# A helical minibinder against an Apple domain of mouse plasma kallikrein

The binder covers a surface of this Apple domain where strands meet loops and both ends of the chain. The patch mixes aromatic and aliphatic side chains with polar groups, charges and exposed backbone. The 70-residue binder faces it with helices 1 and 2.

Target sequence: CHRDIYKGLDMRGSNFNISKTDNIEECQKLCTNNFHCQFFTYATSAFYRPEYRKKCLLKHSASGTPTSIKSADNLVSGFSLKSC

Starting binder: SLEEFYNEILKLISKLFKKYGFSQHEANRYTIKYYKKAKKLKKENPNMSDKDFLKFIRRIVLAAIKKIKN

The predicted pose of the binder on its target:
């Protein structure tokens, strides 16, 4: 499976968990290991809102696909790898 | 609104890849790829009606699916 990381994109849906991780790879692992997580967004240490820096947002939607996708500096999005 | 239309395009592309036998992982990858292409094409074709643009995108994605599965 490709572990594609989409820099500069915010894949939106229903956020159900927020936690701090050291890097993007750990955030993807949390999503992959969480039964409910379908995709995630990670805010890097450069994100303009300090309260979200290094925060891993786990997400889902009714369809399993993001409901919208937005360009956003210092956000990175990706998918759960549990279907690999 | 333009945002609602882009959301409609995203939904269309995702449904097409899922319908034609791609795994969830594959469908996710292709959906992002073709969504980015569709946004670029919308900007390049501002005078095309929403209905015609959706037909245009559907044709592009179906052709891609056929090529990938050859």
């Amino acid at each position: 499976c490709h572990r594609d990381i989409y820099k500069g994109l915010d894949m939106r849906g229903s956020n159900f968990n927020i936690s701090k991780t050291d890097n993007i790879e750990e955030c993807q692992k949390l999503c992959t290991n969480n039964f409910h997580c379908q995709f995630f967004t990670y805010a890097t240490s450069a994100f303009y809102r300090p309260e979200y820096r290094k925060k891993c947002l786990l997400k889902h939607s009714a369809s399993g696909t993001p409901t919208s996708i937005k360009s956003a500096d210092n956000l990175v999005s990706g998918f759960s790898l549990k279907s690999c | 609104s333009l945002e609602e239309f882009y959301n409609e395009i995203l939904k269309l592309i995702s449904k097409l890849f899922k319908k034609y036998g791609f795994s969830q992982h594959e469908a996710n990858r292709y959906t992002i790829k073709y969504y980015k292409k569709a946004k670029k094409l919308k900007k390049e074709n501002p005078n095309m009606s929403d209905k015609d643009f959706l037909k245009f995108i559907r044709r592009i994605v179906l052709a891609a699916i056929k090529k990938i599965k050859n």

All structures here are computer models, and every effect on binding is predicted from them rather than measured. Each mutant is built on, and compared with, the best design so far, called the template. Substitutions always refer to the binder.

## 1. E3Y, L10M, R29S

In helix 1, E3 forms a salt bridge with target K70, and L10 rests on target S68 and I69. In helix 2, R29 touches target H2 and pairs with target D4. Replacing all three is predicted to be damaging. The binder docks differently, with M10 against target Y6, I69 and F79. Both salt bridges vanish, and they may have helped set the orientation.

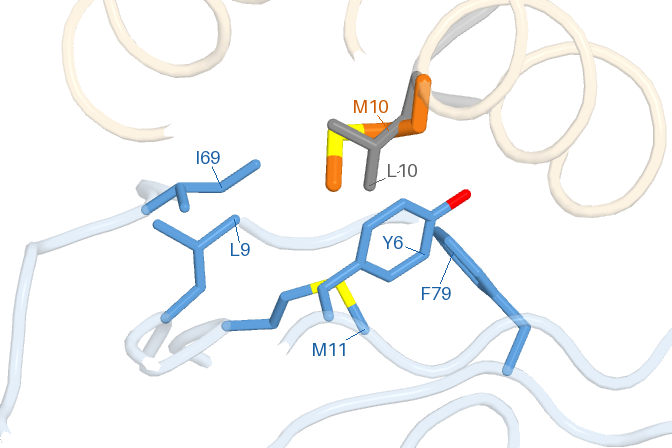
L10M near target Y6, I69 and F79, with the old binder overlaid on the new pose, the old side chain gray, the new one orange and target residues blue. In every panel, a dashed line is a polar contact in that particular model; the description keeps to bonds found in a majority of the models.

## 2. L10Y, H25N, N28V

Alongside L10, this mutant changes two helix 2 residues. H25 touches target C1, H2 and C84 and hydrogen-bonds to the H2 backbone, while N28 lies against target F79. The prediction is that the combination is damaging. Y10 bonds to the backbone of target P66, but N25 merely touches target H2, and binder E3, N7 and S14 lose contacts. The larger ring may displace helix 1, though its effect is not isolated.

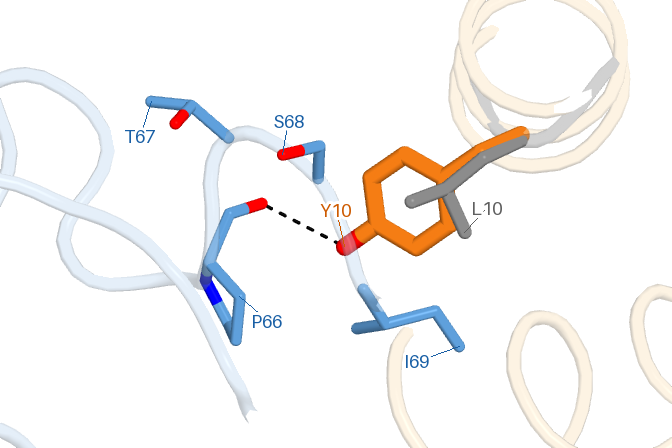
L10Y beside target P66, T67, S68 and I69, with the old binder overlaid on the new pose.

## 3. E26D, R29H

E26 in helix 2 has no stable partner, while R29 engages target H2 and D4. Together the substitutions are predicted to be advantageous, and this mutant becomes the template. D26 hydrogen-bonds to target H2, and H29 to target D4. Binder Q24 and N28 also gain bonds to target T65 and G64, respectively. Shorter polar side chains may let helix 2 settle closer.

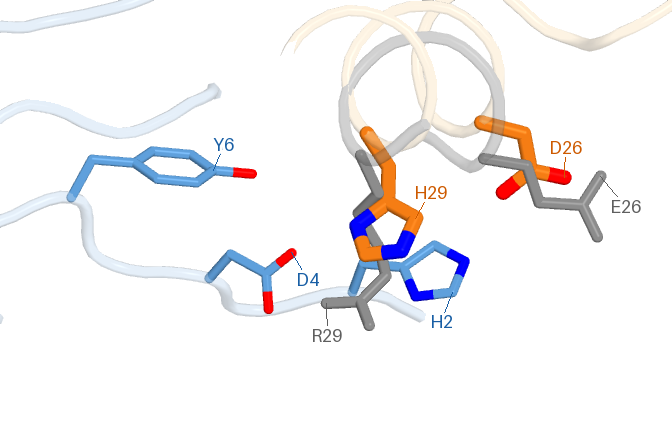
R29H and E26D with target H2, D4 and Y6.

## 4. E3D, S14A

On helix 1, E3 pairs with target K70 and S14 hydrogen-bonds to target T65. Trimming both is predicted to be tolerated, with no clear gain, so the template stays. D3 preserves the salt bridge, and A14 still touches target T65. Binder K18 gains a bond to that threonine, perhaps offsetting those lost at binder positions 14, 24 and 28.

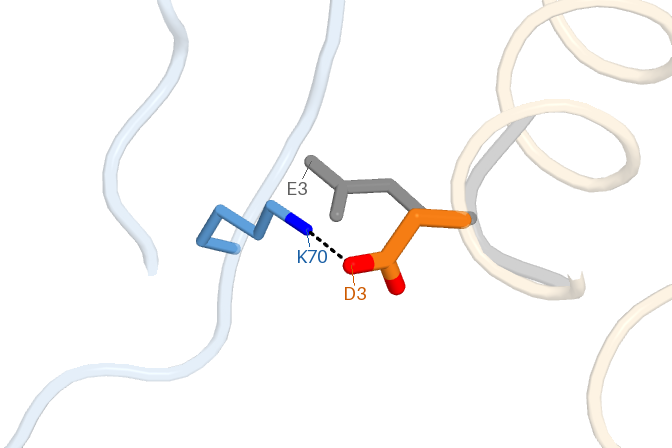
E3D beside target K70.

## 5. E3W, Y35F

E3 is the partner of target K70, and Y35 in helix 2 leans on target I69. This mutant is predicted to be severely damaging. The pose changes, placing W3 against target Q38, G64 and K82, although F35 still reaches target I69. As in mutant 1, an aromatic residue at position 3 accompanies redocking, which suggests that the acid helps position the binder.

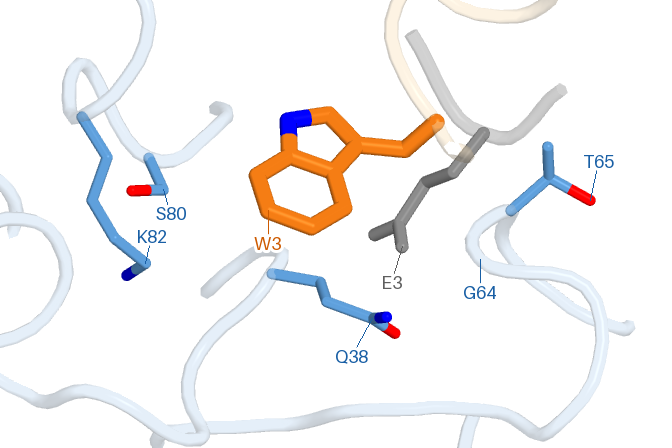
E3W near target Q38, G64 and K82, with the old binder overlaid on the new pose.

## 6. E3D, S14A, L54K

The substitutions facing target K70 and T65 return, joined by one at L54, a helix 3 residue with no lasting target contact. This set is predicted to be advantageous, and all three enter the template. D3 and A14 behave as in mutant 4, so the difference points to L54K. Yet K54 has no stable partner on the target either, and the contacts do not explain the gain.

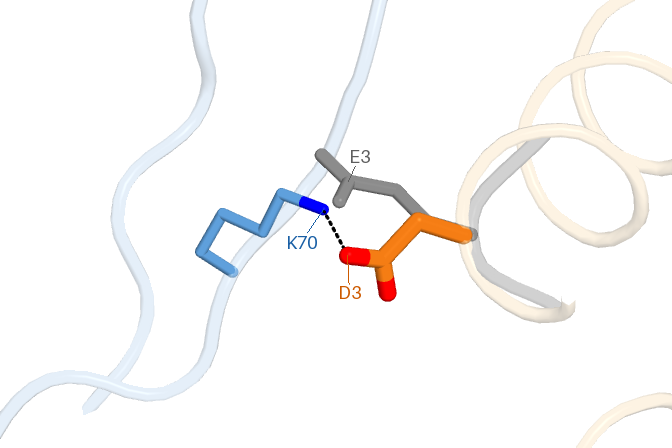
E3D with target K70.

## 7. N7Y, N28F, T31Y

N7 in helix 1 touches target S68. In helix 2, N28 bonds to target G64 and T65 and rests on target F79, while T31 grazes target T65. Making all three aromatic is predicted to be highly damaging. No reliable binding pose emerges, possibly because the rings cannot fit between the helices and the target.

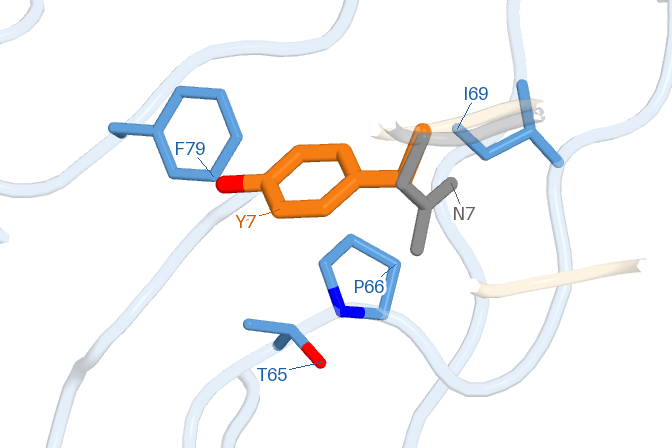
N7Y near target T65, P66, I69 and F79, with the old binder overlaid on the new pose.

## 8. H25L

H25 sits where the target's chain ends meet, bonding to the backbone of target H2. Leucine here is predicted to be damaging. L25 touches target L81 instead of C1, H2 and C84. Its side chain cannot hydrogen-bond, so this site probably prefers a polar group that can satisfy exposed backbone.

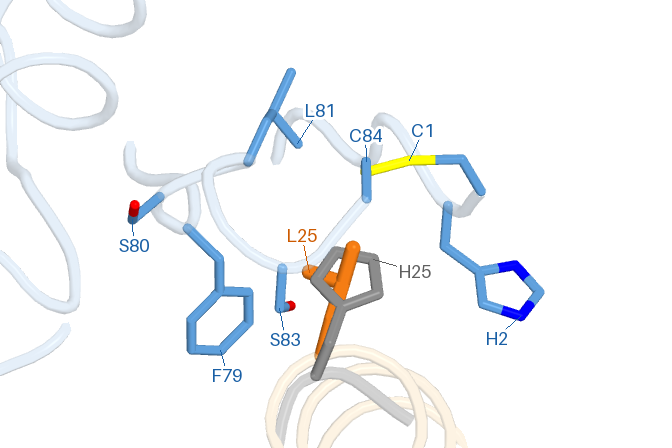
H25L among target C1, H2, L81 and C84.

## 9. L10W, H25K, T31Y

L10 covers target S68 and I69, H25 meets the target's chain ends, and T31 brushes target T65. The three substitutions are predicted to be severely damaging. The binder cannot be placed with confidence. Crowding at positions 10 and 31 is plausible, but no single substitution can be blamed.

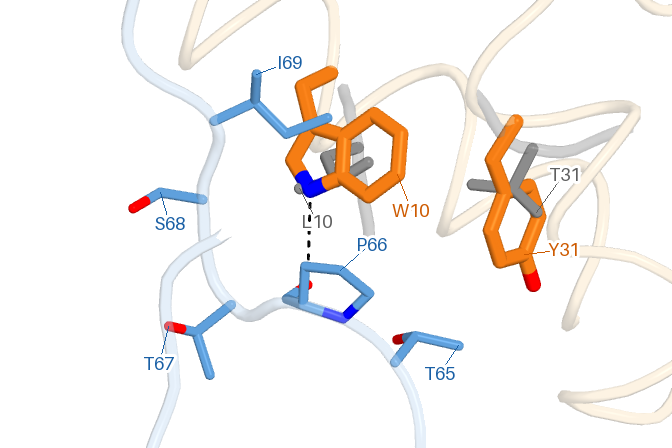
L10W and T31Y beside target T65 through I69.

## 10. K18S, H29S, I32F

K18 in helix 1 bonds to the backbone of target S63. In helix 2, H29 engages target H2 and D4, and I32 nestles against target Y6, M11 and F79. This combination is predicted to be very damaging, and its pose is uncertain. The serines may be too short to reach the former partners, while phenylalanine may overfill the hydrophobic patch.

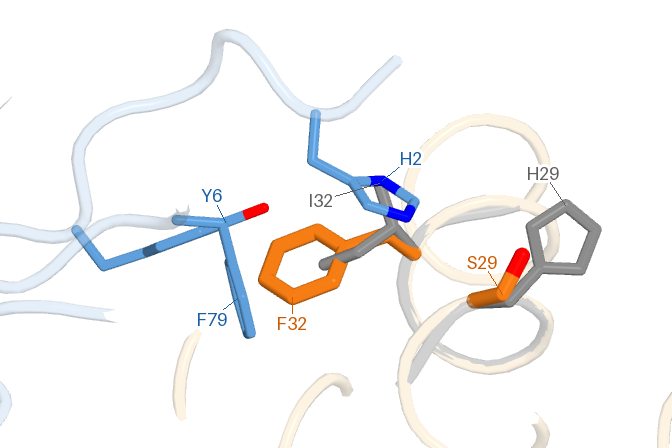
I32F and H29S near target H2, Y6 and F79, with the old binder overlaid on the new pose.

## 11. K18R, K39V

K18 reaches the backbone of target S63, whereas K39 in helix 2 has no regular partner. The pair is predicted to be damaging, though with some doubt, and is not kept. R18 only skims target S63 and T65, and binder Q24 and D26 lose hydrogen bonds. Arginine's broad tip may suit this loop less well than lysine's compact amine.

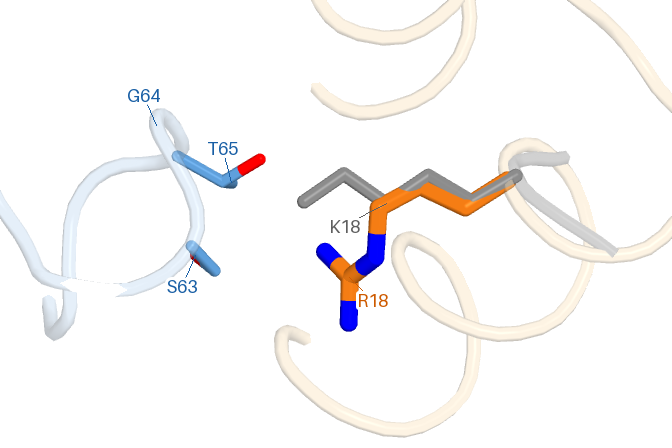
K18R beside target S63, G64 and T65.

## 12. N28W

N28 lies against target F79 while bonding to target T65 and the backbone of target G64. On its own, this substitution is predicted to be severely damaging. No dependable pose remains. The likely reason is lack of room for a large ring, which also fits N28F in mutant 7.

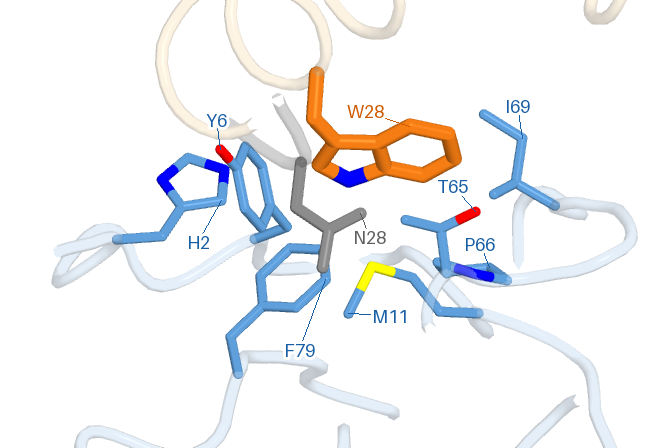
N28W among target Y6, M11, T65, P66 and F79.

## 13. K18S, Y35V, K36L

K18 bonds to target S63, Y35 rests on target I69, and neighboring K36 grazes target Y6 and L9. The mutant is predicted to be damaging. V35 still touches target I69 and L36 settles on target Y6, but S18 loses hold of the target, and binder L10 and A14 lose packing. The added hydrophobic contact apparently fails to compensate for a looser helix 1.

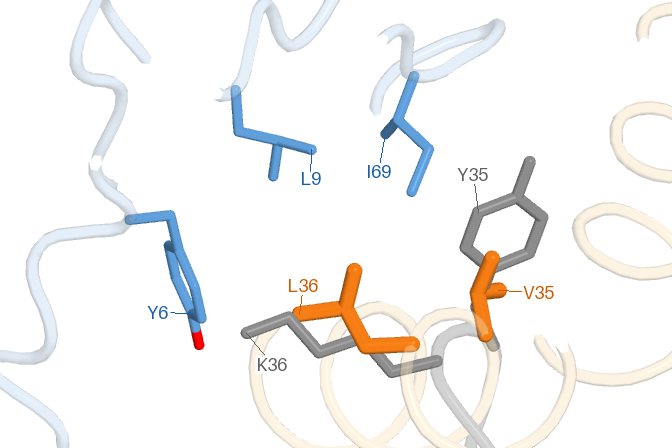
K36L and Y35V with target Y6, L9 and I69.

## 14. K18R, K67R

K18, the partner of target S63, now changes along with K67, which lies in helix 3 without steady target contact. The result is tentatively predicted to be damaging, so the template stands. R18 bonds to target T65, while binder Q24 loses its own bond there. Together with mutant 11, this suggests a preference for lysine, although neither isolates K18R.

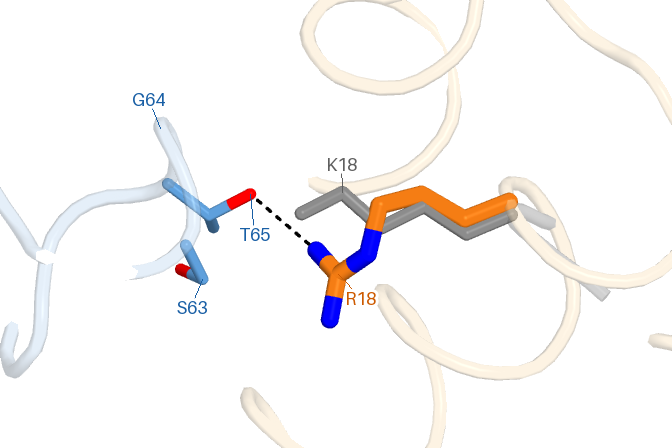
K18R with target S63, G64 and T65.

## 15. H25N

H25 contacts target C1, H2 and C84 and bonds to the H2 backbone. Introduced alone, asparagine is predicted to be advantageous, and it joins the template. N25 keeps those interactions, adds packing against target S83, and bonds to that serine through its own backbone. Binder Q24 lets go of target G64 and T65, but a closer fit at the chain ends seems to outweigh this. In mutant 2, the accompanying substitutions or the earlier template may have masked the benefit.

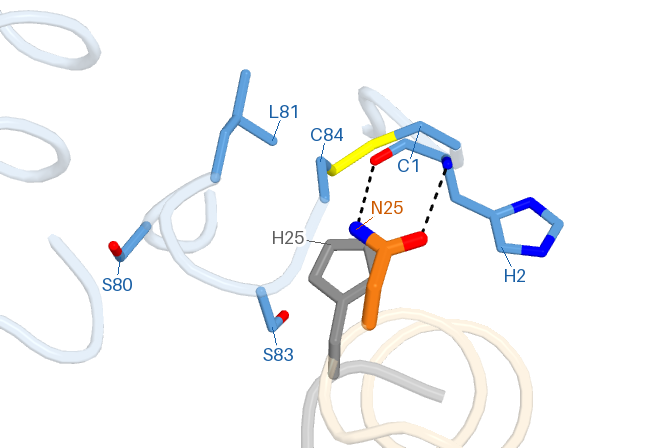
H25N among target C1, H2, S83 and C84.

## 16. D3Y, N28F, Y35L

D3 pairs with target K70, N28 touches target F79, and Y35 touches target I69. Changing them together is predicted to be highly damaging. The model finds no convincing pose. Two earlier suspects recur, the loss of the acid at position 3 and a ring at position 28, and either could contribute.

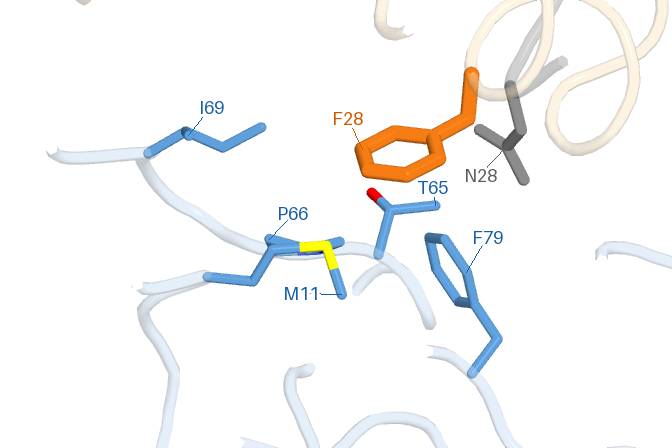
N28F near target M11, T65, P66 and F79, with the old binder overlaid on the new pose.

## 17. I32V, K69L

I32 sits against target Y6 and F79, while binder K69 in helix 3 makes no persistent target contact. These substitutions are predicted to be tolerated, but bring no gain and are not kept. V32 touches the same aromatic residues, suggesting that a slightly smaller branched side chain is enough.

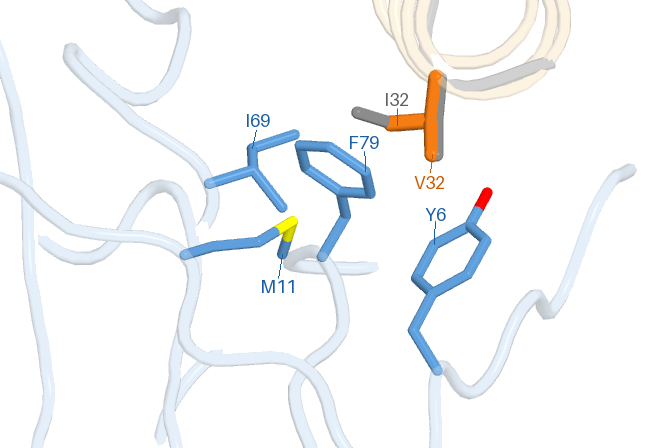
I32V with target Y6, M11, I69 and F79.

## The best design and what the target favors

The best design is mutant 15, which carries E3D, S14A, H25N, E26D, R29H and L54K. Its interface is modelled with confidence, and it is predicted to bind far better than the starting design.

Final binder: SLDEFYNEILKLIAKLFKKYGFSQNDANHYTIKYYKKAKKLKKENPNMSDKDFKKFIRRIVLAAIKKIKN

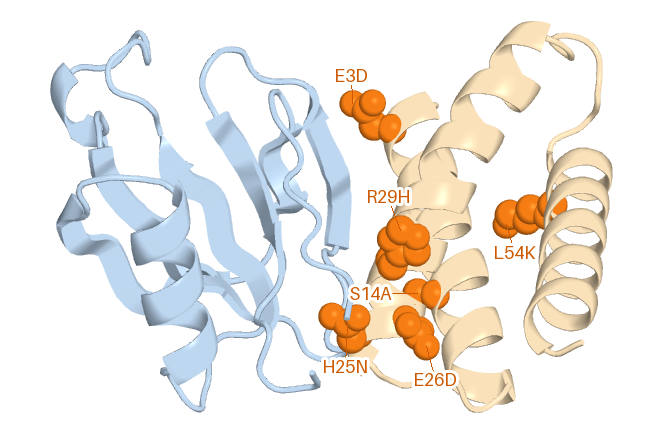
The final complex, with the target pale blue, the binder pale orange and side chains that differ from the start as orange spheres.

Along helix 1, the predictions favor an acid at position 3 for target K70, leucine at 10 against target S68 and I69, a small residue at 14 beside target T65, and lysine at 18 for the backbone of target S63.

Along helix 2, they favor compact polar residues: asparagine at 25 for the target's chain ends, with aspartate at 26 and histidine at 29 for target H2 and D4. Asparagine at 28 fits beside target F79, isoleucine or valine at 32 covers target Y6 and F79, and tyrosine at 35 rests on target I69. Away from the interface, lysine at 54 is favored for reasons the contacts do not reveal.

The predictions argue most directly against leucine at 25 and a large ring at 28. Combined substitutions also caution against aromatic residues at 3, 7, 10, 31 and 32, and against replacing K18. Overall, they favor modest side chains that match this surface's polar groups over added hydrophobic bulk.